Q: A phenylalanine near the end of a helix marks this site on the target, SO_2484, an HD-domain 5'-deoxynucleotidase from Shewanella oneidensis. The target reads: VQEHSLQVAMVAHALVIISNRKFGTTLDAHQATSLAIFHDASEILTGDLPTPVKYFNKEIEAEYKKIEAIAEQRMLDMVPDEFKEDYRSLFISDYADPTYKAIVKSADTLCAY

The starting 65-residue minibinder reads: NNNHHNHKLGLMGFLLYLLNVLLSDESLDAVAKARADAIRKGKSPKEIGKAIVEALAKAAIKIIQ

Modelled complex:
């Protein structure tokens, strides 16, 4: 699990570097890297549900997302108040930039292969 | 880069392999098409970047398979 997040971070960084250098985008490779490192932090608290259970129906899926949100907030609550703003967008999915969330998801998918 | 050695060398070897694979003509052509499509649809610069990264990942998956 820890090795997976590092791999995702390295891949997300590479995808952004290539995009910027070869296609002229202005994405922030450091932001993608940081988000990837922390994107699964809440799994420390929730564990992981098998995919068939998570998506059994809409009600279970919605409740799982609420559980994830609670775990994310609990992780952030452990951070001293003076640093919370530095970690909010890294721990709380809804506060992360949607573009960088998508970049991390693409990297995560690639790493699964 | 050697795929078997990348697995034995861990994460750094995998990264170096991936960087070389993503620079292939096939990968860059697929990404250029995704970029052009996003531009035609009037996507913002950030959305265009998102499309480019998604296309890069898809291209890499296709080559690895």
């Amino acid at each position: 699990v820890q090795e997976h997040s590092l791999q995702v971070a390295m891949v997300a960084h590479a995808l952004v570097i290539i995009s910027n250098r070869k296609f002229g985008t202005t994405l922030d490779a450091h932001q993608a890297t940081s988000l990837a490192i922390f994107h699964d932090a809440s799994e420390i608290l929730t564990g992981d549900l098998p995919t068939p259970v998570k998506y059994f129906n809409k009600e279970i899926e919605a409740e799982y997302k609420k559980i994830e949100a609670i775990a994310e907030q609990r992780m952030l609550d452990m951070v001293p108040d003076e640093f919370k703003e530095d970690y909010r967008s890294l721990f709380i999915s809804d506060y992360a930039d949607p573009t960088y969330k998508a970049i991390v998801k693409s990297a995560d998918t690639l790493c699964a292969y | 880069n050697n795929n078997h050695h990348n697995h034995k060398l861990g994460l750094m070897g995998f990264l170096l392999y991936l960087l070389n694979v993503l620079l292939s003509d096939e990968s860059l052509d697929a990404v250029a098409k995704a970029r052009a499509d996003a531009i035609r649809k009037g996507k913002s610069p950030k959305e265009i970047g998102k499309a480019i990264v998604e296309a890069l990942a898809k291209a890499a998956i296709k080559i690895i398979q």

What do the comparisons rest on?

A: Structures and binding effects alike are computed, with nothing measured in an assay. Each round compares one edit with the working design, the best variant so far.

Q: Binder A60, in helix 4, touches target L110. Would the A60L variant outcompete the starting design?

A: Plausibly not; they look evenly matched in the prediction. Leucine still meets L110, apparently with room but no benefit. The start remains the working design.

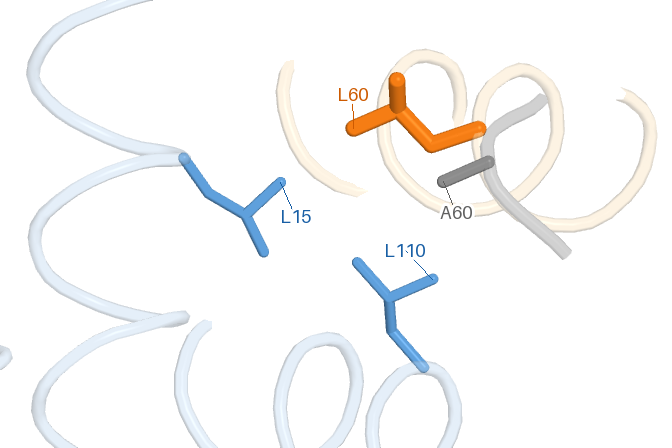
A60L beside target L15 and L110, with the old side chain gray, the new one orange and target residues blue. Only one of the repeated predictions is pictured each time, with dashes for its possible hydrogen bonds; a bond that most other predictions lack is treated as absent in the text.

Q: Binder L56, also in helix 4, sits against target L15, I18 and S19. Does L56K raise, lower or preserve binding?

A: It sharply lowers predicted binding. No reliable pose emerges, but burying a charge among these mostly nonpolar residues is probably costly.

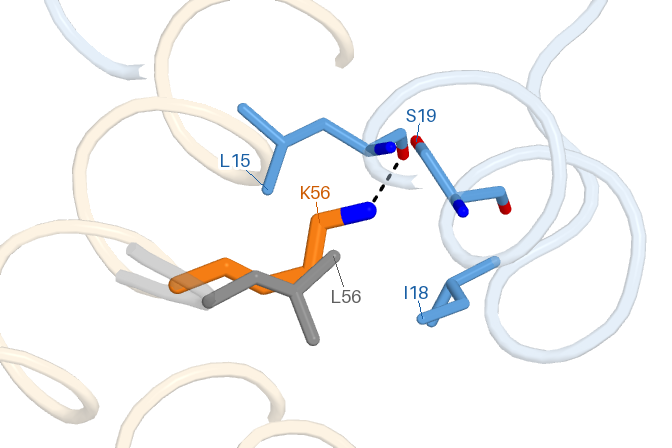
L56K with target L15, I18 and S19.

Q: In helix 2, binder F14 contacts target Q7 and V11. Is F14R likely to strengthen binding?

A: Yes, a large gain is predicted. Arginine touches target C111 and hydrogen-bonds to the backbone of L110 and C111. Carbonyls near a helix end often lack partners, which may explain why a long donor suits this spot. F14R joins the working design.

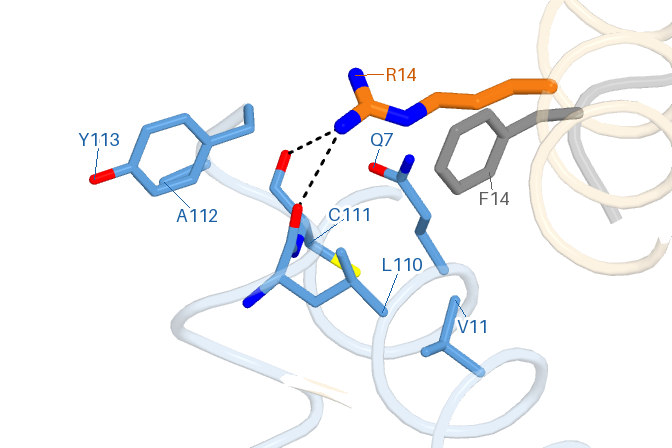
F14R with target Q7, V11, L110 and C111.

Q: Binder L22, further along helix 2, now meets target L15 and I18. Would L22H tighten or loosen the grip?

A: Loosen it greatly, as modelled. Histidine finds no lasting contact, and neighbouring binder L23 loses target I18 and K22. A polar ring seems ill suited to this greasy patch.

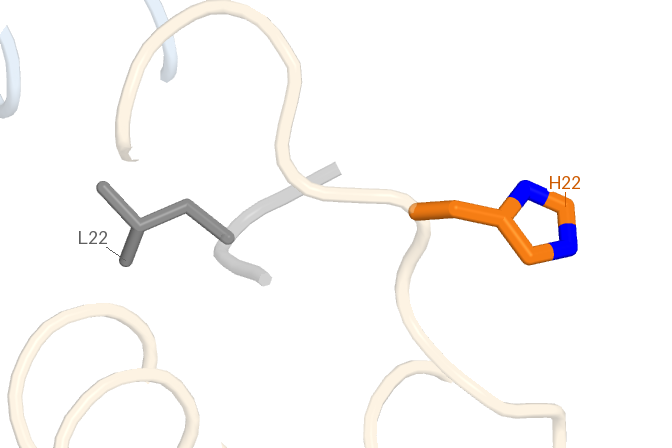
L22H, with the old binder laid onto the new pose.

Q: Binder I52, in helix 4, rests on target S19 and F23, that phenylalanine. What is the expected effect of I52M?

A: It is expected to diminish binding severely. There is no dependable pose to explain why, though flexible methionine may be a poor substitute for a compact, branched side chain.

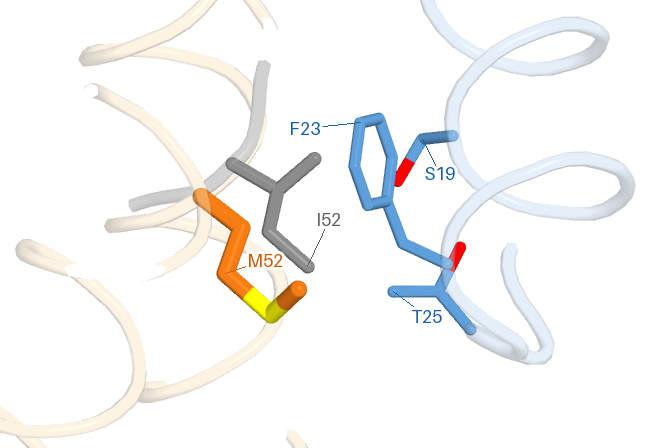
I52M with target S19, F23 and T25.

Q: Back at binder L22, against target L15 and I18, how does L22I affect the bound state?

A: The bound state is predicted to be destabilised. Isoleucine keeps I18 but misses L15. Being nonpolar is apparently not enough here, and leucine's shape may be what spans both.

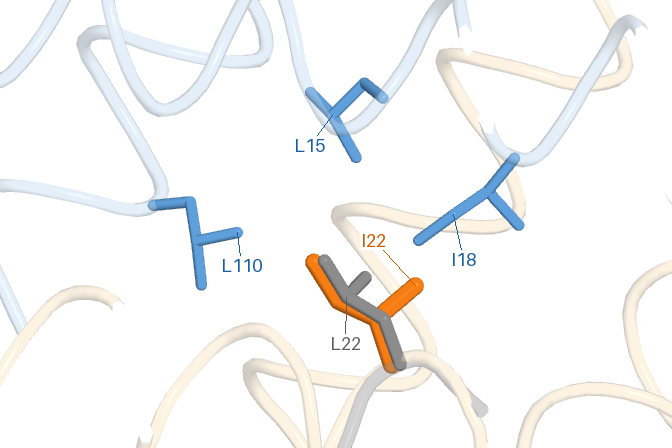
L22I with target L15, I18 and L110.

Q: Binder A60 still faces target L110. Would the A60V variant outcompete the working design?

A: No, it is predicted to lose badly. Valine keeps L110, but binder R14 loses its bond to target C111, and binder K46 and I61 lose target T99 and T109 respectively. Since leucine is tolerated, albeit before F14R, branching close to the helix backbone is a likelier culprit than size.

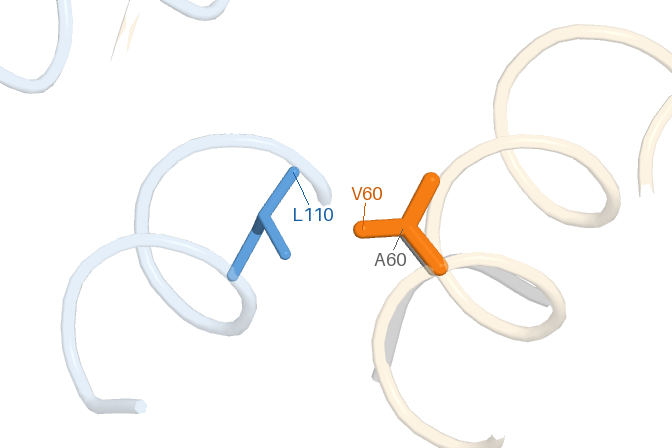
A60V with target L110.

Q: Binder R35, in helix 3, leans on target F23. Does R35K raise, lower or preserve binding?

A: It roughly preserves predicted binding. Lysine still touches F23 and hydrogen-bonds to its backbone, while binder K46 loses target T99. Either long, positive side chain seems to serve, and R35 stays.

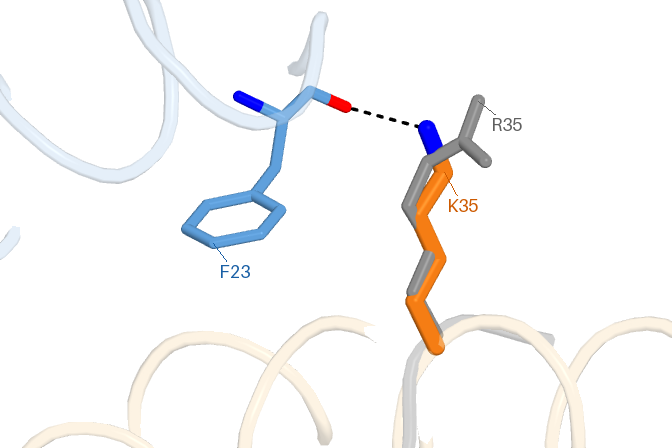
R35K with target F23.

Q: Binder L23, in helix 2, touches target I18 and K22. Is L23D likely to strengthen binding?

A: No, the prediction is far weaker binding. Aspartate forms a salt bridge with K22 but gives up I18, and binder L22 and L56 both lose target L15. The charge pair probably cannot repay the lost nonpolar packing.

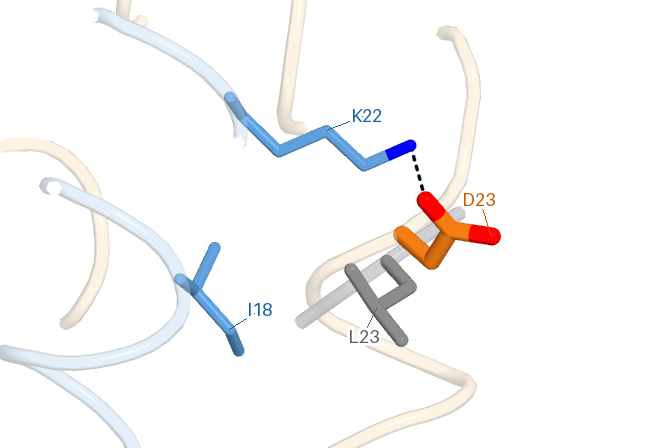
L23D with target I18 and K22.

Q: The binder's own L15, in helix 2, contacts target M10. Would L15F tighten or loosen the grip?

A: Tighten it, by prediction. The ring reaches target V11 and A14 as well as M10, and binder L22 gains target L110. A broader side chain likely covers this nonpolar surface better. L15F is carried forward.

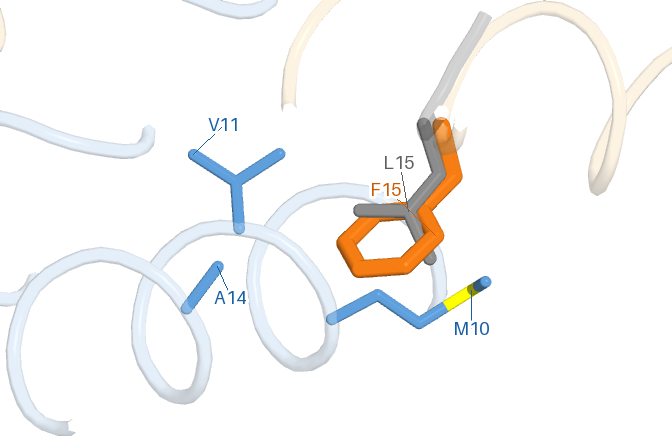
L15F with target M10, V11 and A14.

Q: Binder V31, in helix 3, lies against target F23. What is the expected effect of V31G?

A: It is expected to enhance binding, and it enters the working design. Glycine only grazes F23, so the contacts do not explain the gain. Removing the side chain may ease crowding around the ring.

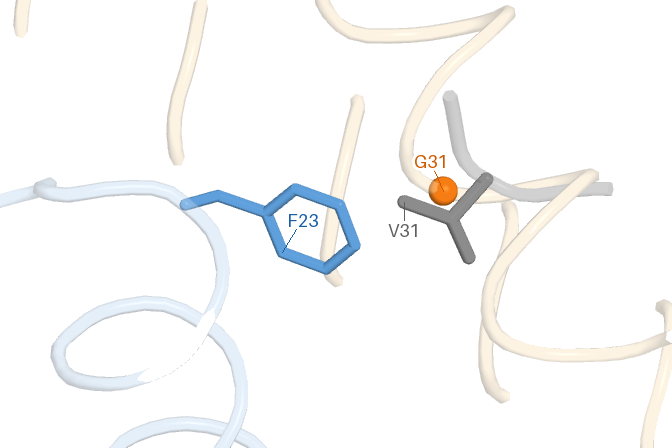
V31G with target F23.

Q: Binder F15 now covers target M10, V11 and A14. What does F15R do to the bound state?

A: It destabilises the modelled complex. Arginine retains only M10, while binder L11 loses target L6 and M10, and binder M12 also loses M10. A charged tip probably fits this nonpolar surface poorly.

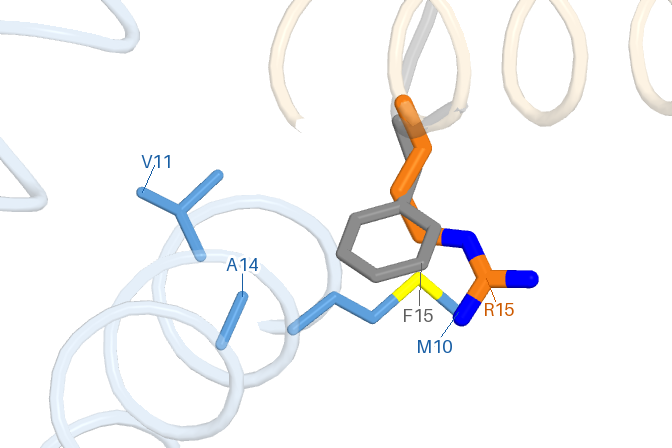
F15R with target M10, V11 and A14.

Q: Binder L11, in helix 2, meets target L6, Q7 and M10. Would the L11R variant outcompete the working design?

A: Plausibly not; the prediction has them about level. Arginine keeps L6 and M10, perhaps through its hydrocarbon stem, and drops Q7. L11 stays.

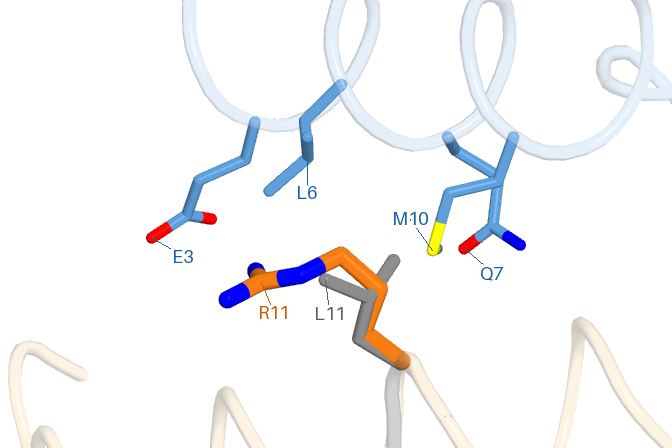
L11R with target E3, L6, Q7 and M10.

Q: Binder N2, in a loop, has no stable contact with the target. Does N2H raise, lower or preserve binding?

A: Preserves it, as computed. Histidine finds no partner either, which probably explains the indifference. Elsewhere, binder H7 gains a hydrogen bond to target E3 and binder R14 loses target Q7. The edit is not kept.

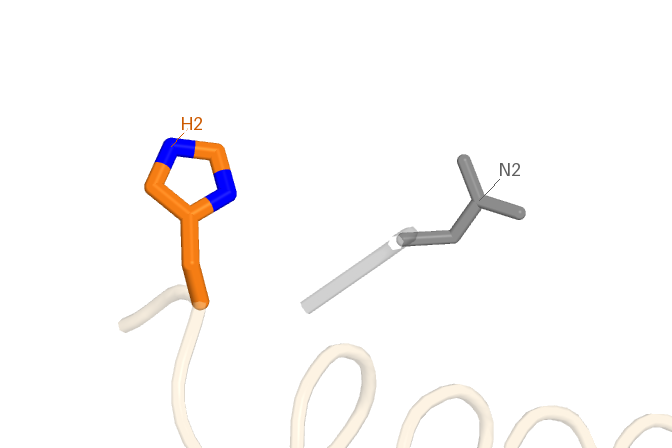
N2H, with the old binder laid onto the new pose.

Q: Returning to binder F15, on target M10, V11 and A14, is F15Y likely to strengthen binding?

A: No, it is predicted to be about neutral. Tyrosine covers the same residues, suggesting that the ring does the work and the hydroxyl adds little. F15 remains.

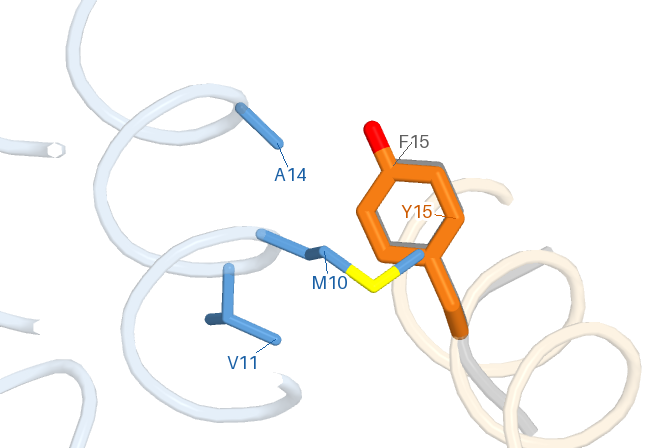
F15Y with target M10, V11 and A14.

Q: Binder L56 now sits among target L15, I18 and F23. Would L56F tighten or loosen the grip?

A: Loosen it, as modelled. Phenylalanine keeps those neighbours and adds target S19, but binder L18 and L22 lose target L110, and binder R14 loses target Q7. The extra bulk may push helix 2 away.

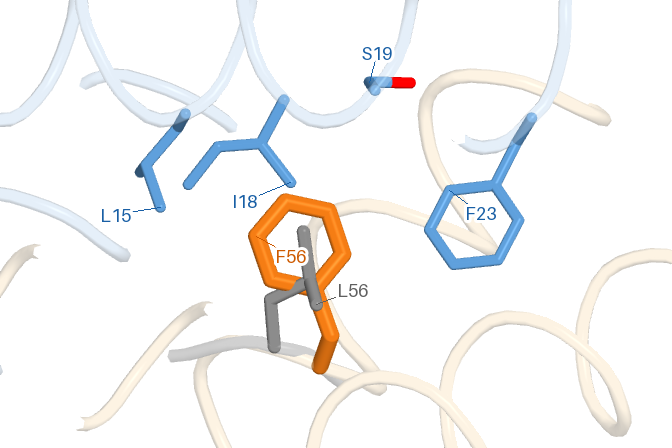
L56F with target L15, I18, S19 and F23.

Q: Binder G49, in helix 4, only brushes target S19, T25 and L27. What is the expected effect of G49A?

A: Essentially none is expected. Alanine rests on the target's loop residues T25 and L27, and binder H7 gains a hydrogen bond to target E3. A methyl seems to fit without paying off, so G49 stays.

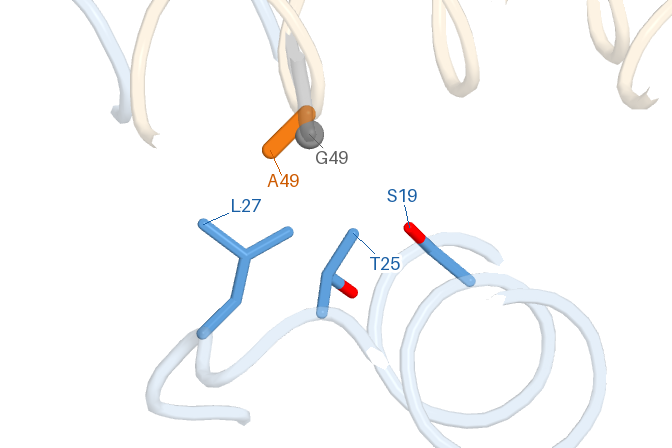
G49A with target S19, T25 and L27.

Q: Binder L28, in helix 3, contacts target K22 and F23. How would you characterise the impact of L28W on the bound state?

A: It is predicted to be destabilising. Tryptophan keeps K22 but loses F23, perhaps because it is too large to settle where leucine does.

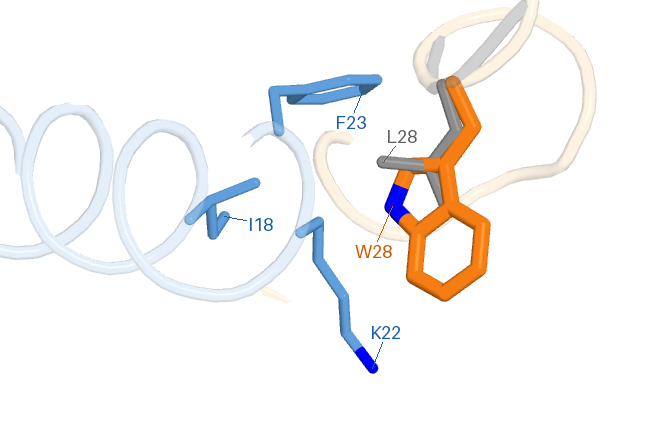
L28W with target I18, K22 and F23.

Q: Which design ranks highest overall?

A: F14R/L15F/V31G, which is predicted to bind far better than the start and has a confidently modelled interface. It reads: NNNHHNHKLGLMGRFLYLLNVLLSDESLDAGAKARADAIRKGKSPKEIGKAIVEALAKAAIKIIQ

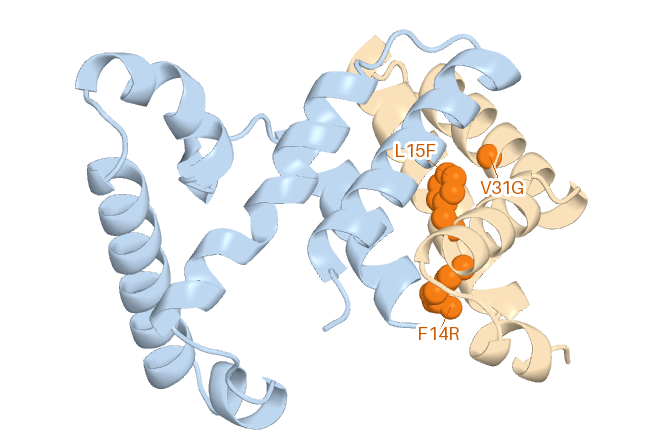
The final complex, with the target pale blue, the binder pale orange and the side chains changed in F14R/L15F/V31G as orange spheres.

Q: What does this target want from a binder?

A: The predictions favour a closely fitted nonpolar core against target L15, I18 and F23, with leucine at binder positions 22, 23, 28 and 56 and isoleucine at 52. They also favour arginine at binder 14, bonding to the target backbone around C111, an aromatic ring at binder 15 over target M10, V11 and A14, and glycine over valine at binder 31. Binder positions 2, 11, 35 and 49 tolerate the edits tried.

They disfavour charged or strongly polar side chains at binder 15, 22, 23 and 56, even where a salt bridge forms, along with large rings at 28 and 56 and valine at 60. Shape appears to matter too, since even L22I and I52M weaken predicted binding.